# A helical minibinder against a CheW-domain protein

The target was a putative type IV pili signal transducer from Pseudomonadota, represented here by a sequence containing its CheW domain.

Target sequence: MASRGFVELLRIADMARSRKSGSRGGQKFDWQGIVFEIGGQRLVAPMGQVAEVLSMPEYTSVPLVKPWMLGIANIRGRLLPLTDLSRFLQVPSRLSQMSQCKVMVIDHNNVFSGLLVDQVLGIEQFTQDQYRPEAMEPNSPFAPYNHGKFFKDEQDWYVFMPSLLTQDLQYTDAAI

Starting binder, 64 residues: SPISFPDFAELFSEQAVKFVREEGPNYSKKELRGMFQEIFDIIKEYFSKEEIQALRKFVERILN

This is the structural model for those sequences.
């Protein structure tokens, strides 16, 4: 019996055929990301996976949940679960007060979730030739959610994929 | 326009995780590696060896 999941992998693989007809078109910027810091680590998330960035909202704590599940915020009528990302990843927060955190709102693949991060530094643009497929060290707490890096301005910009976090069973099964 | 590797990797990684999570229990790890090898054989002429190796390492990570 054919696997639907594998058929979708084959369909994605077929998209690579576009590269044979490839245009190297005039370079502008191929990739935009939101730059943030968590646990002393600078990361960049794909722009298309972050719906907005909020200052820390008021929230209502929820009993009988994991310590990293802070509670629920009402954002313009939508209920937003808030994740303490530093606690989930088991990295120390670099801020003395939670009120200084920023919330990256993920509204992607039918997941609506807020990720607390230490700081959001802005939007950065990268070109394809700046991309490096090298992953973070395997023992890094960010490694399960990392997909390569960009090298720009004499530094590495590791890519953090919210979509990989929201598919992680430790994240999804722990949300009540 | 031609798909960039970062865009391809995003789509691939999302679907690979979904496939392994939802259907992976129906297969042995050896069978799963063979299925991903079929994918790598298709795409290897369109991406660099380093790019393909990054996808292989990603797959090994999610299969563990």
């Amino acid at each position: 019996m054919a696997s639907r999941g594998f058929v979708e992998l084959l369909r994605i693989a077929d998209m690579a055929r576009s590269r044979k007809s490839g245009s190297r078109g005039g370079q502008k910027f191929d990739w935009q990301g939101i730059v943030f810091e968590i646990g002393g680590q600078r990361l960049v998330a794909p722009m298309g996976q972050v719906a907005e960035v909020l200052s820390m909202p008021e929230y209502t704590s929820v009993p009988l949940v994991k310590p990293w599940m802070l509670g629920i915020a009402n954002i313009r009528g939508r209920l937003l679960p808030l994740t303490d990302l530093s606690r989930f990843l088991q990295v120390p927060s670099r801020l003395s007060q939670m009120s200084q955190c920023k919330v990256m709102v993920i509204d992607h693949n039918n997941v609506f979730s807020g990720l607390l991060v230490d700081q959001v530094l802005g939007i950065e643009q990268f070109t394809q030739d700046q991309y490096r497929p090298e992953a973070m060290e395997p023992n890094s707490p960010f490694a399960p959610y990392n997909h390569g890096k960009f090298f720009k301005d004499e530094q590495d910009w590791y890519v953090f994929m919210p979509s990989l976090l929201t598919q992680d069973l430790q994240y999804t099964d722990a949300a009540i | 326009s031609p798909i960039s590797f970062p865009d391809f990797a995003e789509l691939f990684s999302e679907q690979a995780v979904k496939f392994v999570r939802e259907e992976g229990p129906n297969y042995s790890k050896k069978e799963l590696r063979g299925m991903f090898q079929e994918i790598f054989d298709i795409i290897k002429e369109y991406f660099s060896k380093e790019e393909i190796q990054a996808l292989r390492k990603f797959v090994e990570r999610i299969l563990n």

The site centered on the target's N-terminal helix, with hydrophobic Phe6, Leu9 and Ile12 followed by basic Arg17, Arg19 and Lys20. Beside it lay a second surface around target Tyr131, His147 and Leu164. All structures and binding effects here were model predictions, and experiments might show otherwise. Every change named below was made in the binder.

## The N-terminal loop and first helix

Judged against the starting design, p.Ile3Val + p.Ser13Glu + p.Phe19Met conferred improved predicted binding. Binder Ser13 had only grazed the target, whereas the longer Glu13 hydrogen-bonded to target His147 and packed against it and Leu164, a plausible source of the gain. Val3 kept the backbone hydrogen bonds to target Ser18 and Arg19 but left Met15, and Met19 covered target Gly5, Phe6 and Leu9 as phenylalanine had. Elsewhere, binder Asp7 gained a hydrogen bond to target Trp31, while Glu14 lost its bonds to target Gln49 and Ser163. This mutant became the best design so far.

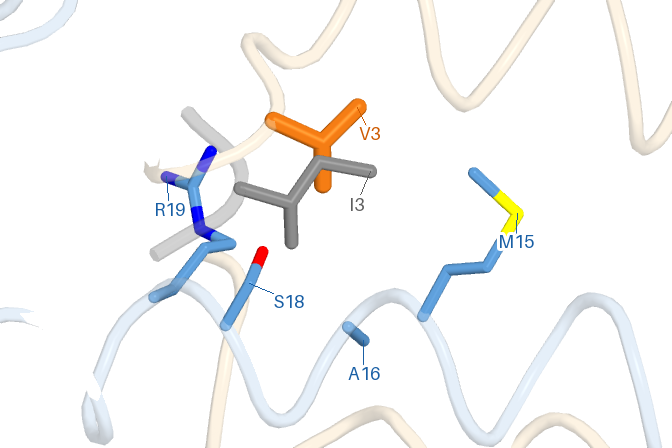
Binder p.Ile3Val near target Met15, Ser18 and Arg19, with the old side chain gray, the new one orange and target residues blue. Dashes in these pictures mark polar contacts in a single prediction; some don't hold up in repeat predictions, and the text doesn't count them.

Under p.Pro6Leu + p.Phe58Met + p.Arg61Tyr, predicted affinity fell sharply, and the mutant could not be placed reliably on the target. Binder Pro6 had rested against target Tyr131, Val159 and Met161, Phe58 had packed against Leu164, and Arg61 had only brushed Pro144. Proline's compact ring suits the start of a helix, so both shape and rigidity may have suffered.

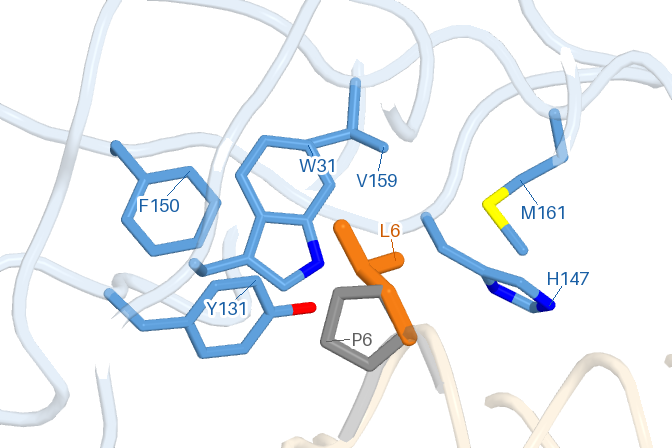
Binder p.Pro6Leu, overlaid on the earlier pose, near target Tyr131, Val159 and Met161.

## The second helix and the basic patch

Relative to the best design so far, p.Ile42Ala + p.Glu45Leu + p.Arg61Tyr made the modelled interaction much weaker, leaving no dependable pose. The original residues had been peripheral: binder Ile42 near target Leu10 and Ala13, Glu45 near Lys20, and Arg61 near Pro144. Such light contacts did not explain so large a loss.

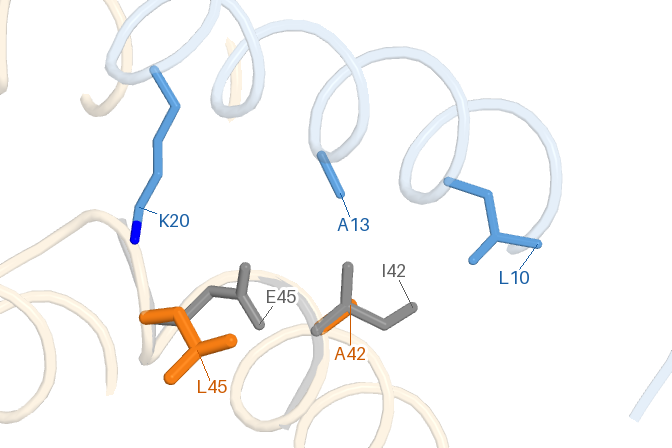
Binder p.Glu45Leu and p.Ile42Ala, overlaid on the earlier pose, near target Leu10, Ala13 and Lys20.

Against the same design, p.Asp7Phe + p.Glu45Asp + p.Tyr46Val greatly diminished predicted binding, and the placement became uncertain. Binder Tyr46 had lain across target Ala16, Arg17, Arg19 and Lys20, hydrogen-bonding to Arg17 and, through backbone, to Arg19. Valine is probably too short to span that patch. Phe7 could not reproduce aspartate's hydrogen bond to target Trp31, while position 45 kept its charge.

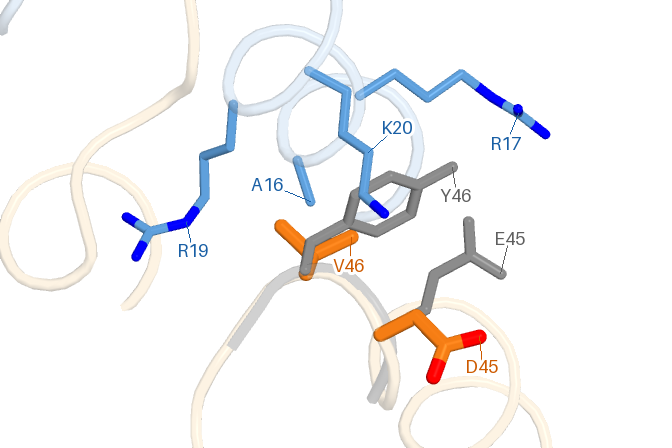
Binder p.Tyr46Val and p.Glu45Asp, overlaid on the earlier pose, near target Ala16, Arg17, Arg19 and Lys20.

With p.Glu45Trp + p.Tyr46Phe + p.Phe58Asn, computed affinity dropped steeply and no convincing complex emerged. Binder Phe46 retained the ring but lacked tyrosine's hydroxyl. Trp45 replaced an acid near target Lys20 with bulk, and Asn58 put a polar group where a ring had met target Leu164. The hydroxyl therefore could not be singled out.

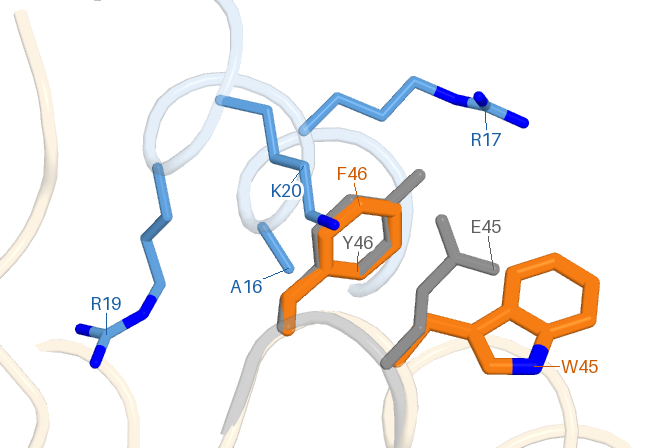
Binder p.Tyr46Phe and p.Glu45Trp, overlaid on the earlier pose, beside target Arg17, Arg19 and Lys20.

## The polar rim and hydrophobic center

Compared with the best design so far, p.Glu14Thr + p.Glu38Lys + p.Ala54Ser made the predicted interaction much stronger. Binder Glu14 had hydrogen-bonded to target His108 and Asn109. The shorter, neutral Thr14 bonded to Asn109 and Gln167, and binder Glu10 now packed against His108. Lys38 leaned on target Phe6 as glutamate had, and Ser54, like alanine, scarcely reached His147. Binder Glu51 lost a salt bridge to target Arg19. A better fit at the polar rim was one possible explanation, though no change was tested alone. This mutant became the best design so far and the parent of those that followed.

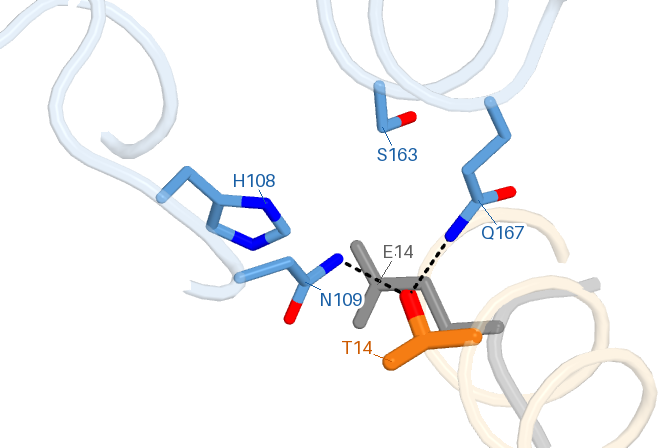
Binder p.Glu14Thr among target His108, Asn109, Ser163 and Gln167.

Judged against this new parent, p.Phe8Met + p.Ala9Arg + p.Ile42Val conferred far poorer predicted binding, with no trustworthy pose. Binder Phe8 had packed against target Ile12 and Ala13, and Ala9 against His147. A long, charged arginine may not have fitted where a methyl group sat, and methionine offered less flat surface than a ring. Ile42 had made only glancing contact.

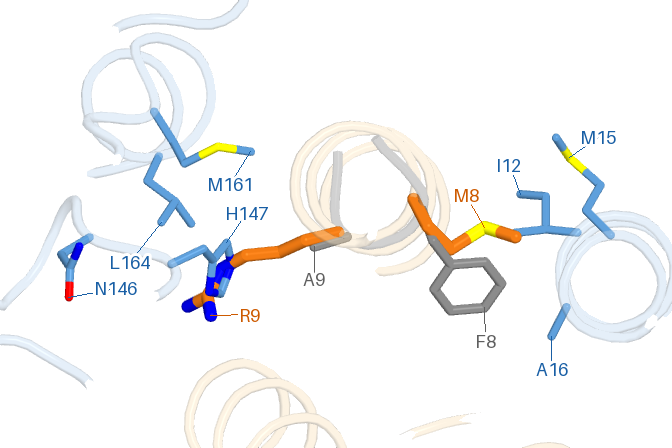
Binder p.Phe8Met and p.Ala9Arg, overlaid on the earlier pose, near target Ile12, Met15 and His147.

Under p.Phe12Trp + p.Thr14Ser + p.Glu50Met, modelled affinity went far down and the pose was unreliable. Binder Phe12 had packed against target Leu9, where the larger indole may have been crowded. Ser14 kept a hydroxyl that could in principle reach target Asn109 or Gln167, and Met50 removed a charge beside target Pro133.

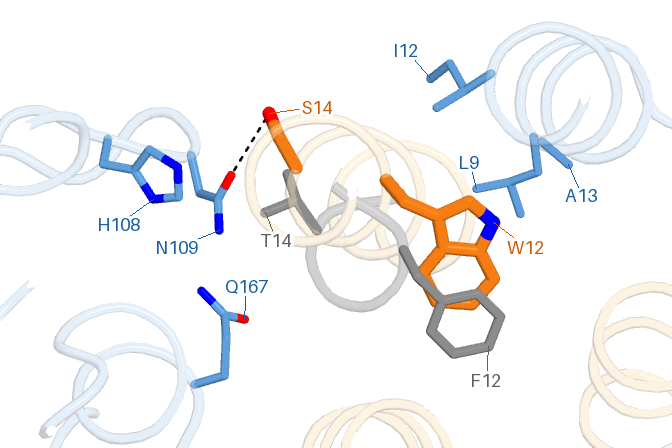
Binder p.Phe12Trp and p.Thr14Ser near target Leu9, Ile12, Asn109 and Gln167.

Relative to the best design so far, p.Glu13Asp + p.Glu23Ile + p.Tyr46Gln greatly weakened the predicted interaction, and no binding mode was clear. Binder Asp13 had less reach toward target His147. Ile23 lacked the carboxylate that had hydrogen-bonded to target Ser3 and the Gly5 backbone, and Gln46 had no ring to lay on the basic patch.

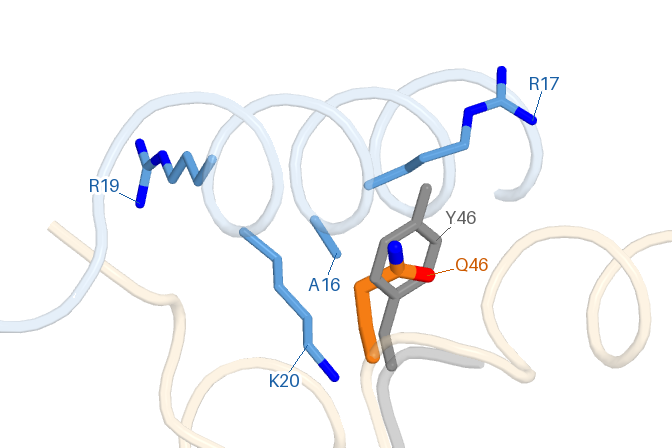
Binder p.Tyr46Gln beside target Ala16, Arg17, Arg19 and Lys20.

## Anchors on both sides of the site

Against the best design so far, p.Pro6Lys + p.Glu13Gln + p.Met19Phe conferred much poorer computed binding, and the binder shifted. Neither Lys6 nor Gln13 held a stable target contact, although Phe19 still covered target Gly5, Phe6 and Leu9. Binder Ser4 lost its hydrogen bond to target Trp31, and Phe5 left Tyr131 and His147. New packing of binder Ile39 and Ile42 on target Ala13 evidently did not make up for releasing the second surface.

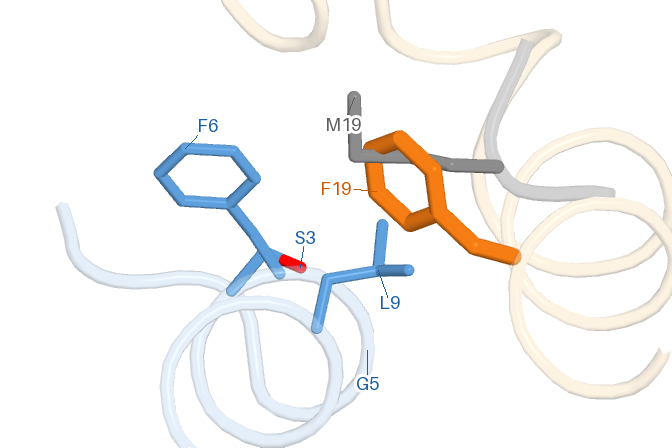
Binder p.Met19Phe near target Ser3, Gly5, Phe6 and Leu9.

With p.Val3Ile + p.Lys38Ile + p.Ser54Ala, predicted affinity fell markedly and the pose moved. Ile3 and Ala54 restored starting residues: the first regained target Met15, and the second made no steady contact. Binder Ile38 extended beyond target Phe6 to Val53, Leu54 and Lys102, while Tyr27 and Glu31 met target Arg76. Binder Ser4 and Phe5 again lost their partners. A hydrophobic residue at 38 may have favored this other placement, in which the added contacts brought no net benefit.

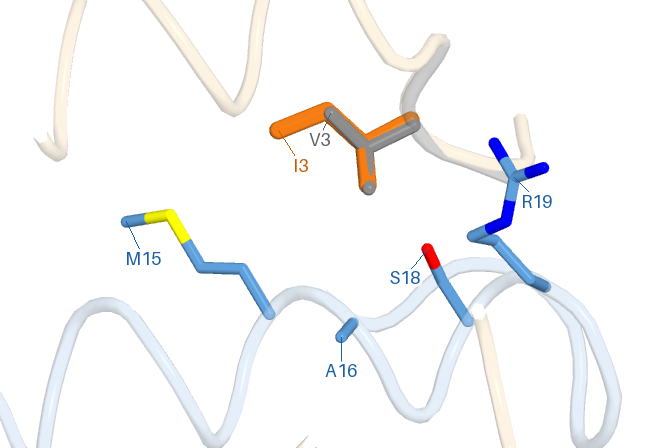
Binder p.Val3Ile, with the old binder laid onto the new pose, near target Met15, Ser18 and Arg19.

Compared with the best design so far, p.Phe12Ser + p.Glu23Trp + p.Tyr46Glu made the modelled interaction far weaker, without a credible pose. Binder Ser12 removed most of the surface that had met target Leu9, and Trp23 could not accept glutamate's hydrogen bonds near target Ser3. Glu46 complemented the basic patch in charge, but that was not enough in this combination.

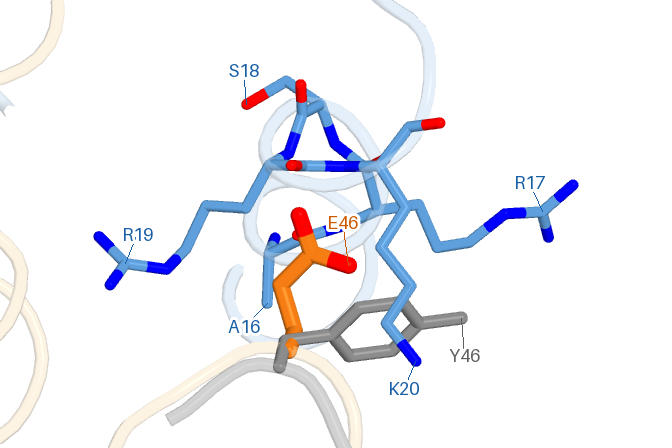
Binder p.Tyr46Glu, overlaid on the earlier pose, beside target Arg17, Arg19 and Lys20.

Judged against the same parent, p.Pro2Leu + p.Ser4Trp + p.Glu13Met severely diminished predicted binding and left the placement unresolved. Binder Pro2 had only skimmed the target, but Ser4 had packed against target Phe29 and hydrogen-bonded to Trp31, a spot that tryptophan might overfill. Met13 kept the length of glutamate without its carboxylate for target His147.

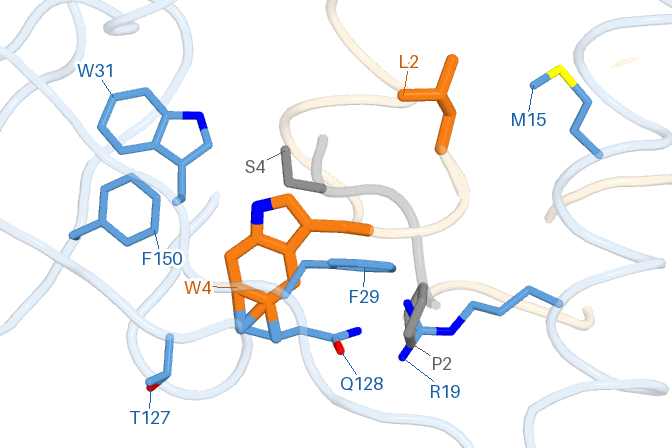
Binder p.Ser4Trp and p.Pro2Leu near target Arg19, Phe29, Trp31 and Gln128.

## Along the target's N-terminal helix and its neighbors

Under p.Gln15Lys + p.Tyr27Asn + p.Ile39Tyr, expected affinity dropped a long way, and no pose was well supported. Binder Gln15 had hydrogen-bonded to the target Gly5 backbone while packing against Glu8, Leu9 and Ile12, and lysine would bring a charge into that largely nonpolar setting. Tyr39 may have been too large for isoleucine's place against target Phe6, Leu9 and Leu10. Asn27 removed a ring that had touched target Ser3.

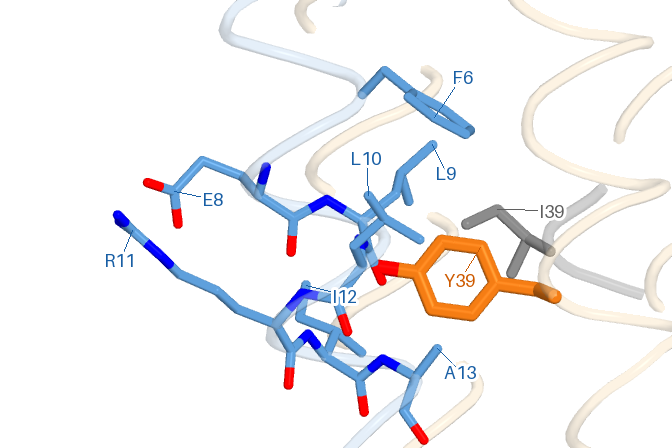
Binder p.Ile39Tyr, overlaid on the earlier pose, near target Phe6, Leu9 and Leu10.

Relative to the best design so far, p.Asp7Phe + p.Gln15Ser + p.Tyr46Asn left the predicted interaction much weaker and its geometry uncertain. Binder Phe7 again removed a hydrogen-bond partner for target Trp31. Ser15 and Asn46 were probably too short to cover the stretches of target helix that glutamine and tyrosine had occupied.

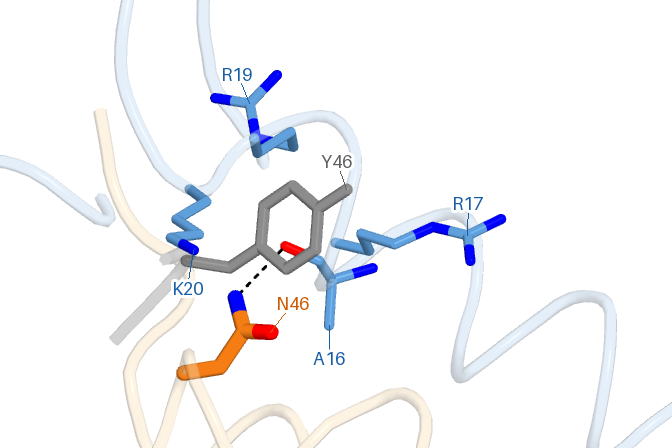
Binder p.Tyr46Asn beside target Ala16, Arg17, Arg19 and Lys20.

Against the same design, p.Pro6Ile + p.Glu13Leu + p.Met19Ser conferred far lower modelled binding, with no reliable placement. Like leucine and lysine before it, binder Ile6 lacked the compact ring that had nestled against target Tyr131. Leu13 had no polar group for target His147, and Ser19 offered little to pack against Phe6 and Leu9.

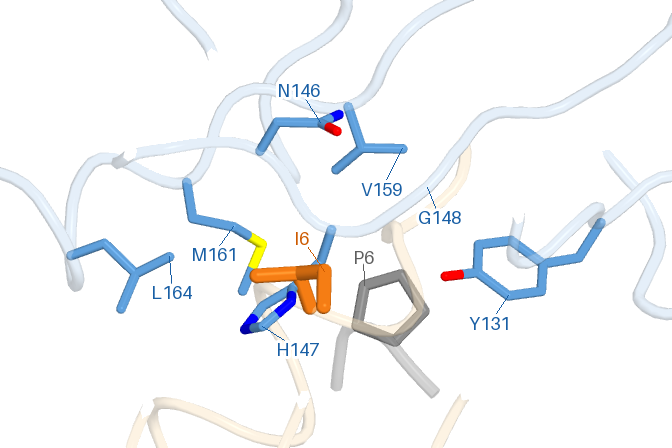
Binder p.Pro6Ile, overlaid on the earlier pose, near target Tyr131, Val159 and Met161.

With p.Leu11Lys + p.Glu13Ala + p.Met19Phe, predicted affinity went down substantially. Binder Lys11 still packed against target Ile12 and Met15, though now carrying a charge, and Phe19 kept methionine's partners. Ala13 lost the hydrogen bond to target His147 and barely reached it or Leu164. Binder Phe5 also left His147, Ser4 lost its bond to Trp31, and Pro6 exchanged Val159 for Phe150. New packing of binder Glu10 on target Pro46 and Met161 apparently did not compensate.

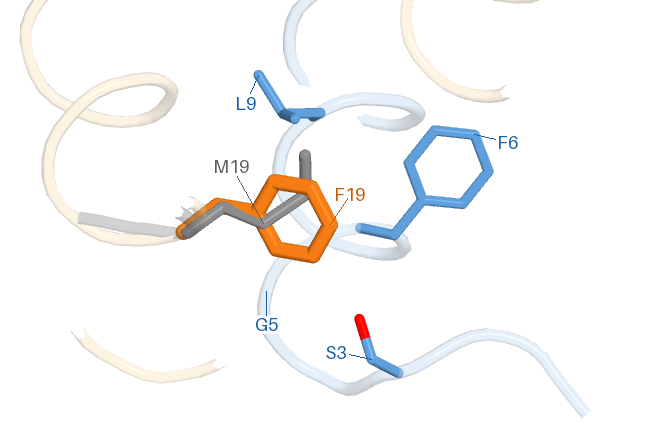
Binder p.Met19Phe, with the old binder laid onto the new pose, near target Gly5, Phe6 and Leu9.

## What the target wanted from a binder

The best design overall carried p.Ile3Val + p.Ser13Glu + p.Glu14Thr + p.Phe19Met + p.Glu38Lys + p.Ala54Ser. Its interface was modelled with confidence, and its predicted binding far exceeded that of the start.

Final binder: SPVSFPDFAELFETQAVKMVREEGPNYSKKELRGMFQKIFDIIKEYFSKEEIQSLRKFVERILN

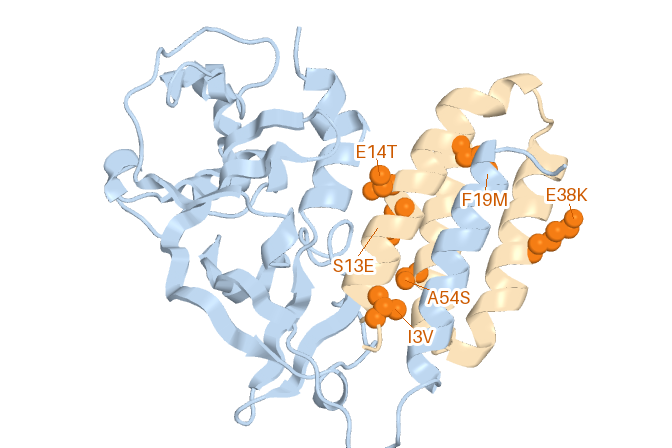
The whole final complex, with the target pale blue, the binder pale orange and side chains that differ from the start as orange spheres.

Because changes always came in groups, preferences at single positions remained inferences. The predictions favored a binder that held both surfaces at once. On the target's N-terminal helix, they favored nonpolar side chains at binder positions 8, 11, 12, 19 and 39, with Gln15 and Glu23 supplying hydrogen bonds near the helix start. Binder Tyr46 covered the basic end, and every mutant that replaced it fared much worse.

On the second surface, the predictions favored binder Phe5 and a compact Pro6 against target Tyr131, a small Ala9, and Glu13 reaching target His147. Every mutant replacing Pro6 or Glu13 lost ground. At the rim, they favored small polar residues: binder Ser4 and Asp7 for target Trp31, and Thr14 for target Asn109 and Gln167.

The predictions argued against adding bulk or charge at snug nonpolar contacts, shortening the side chains that spanned the target helix, and removing hydrogen-bond partners. They also disfavored new packing that came with a shifted pose and a looser hold on target Trp31, Tyr131 and His147.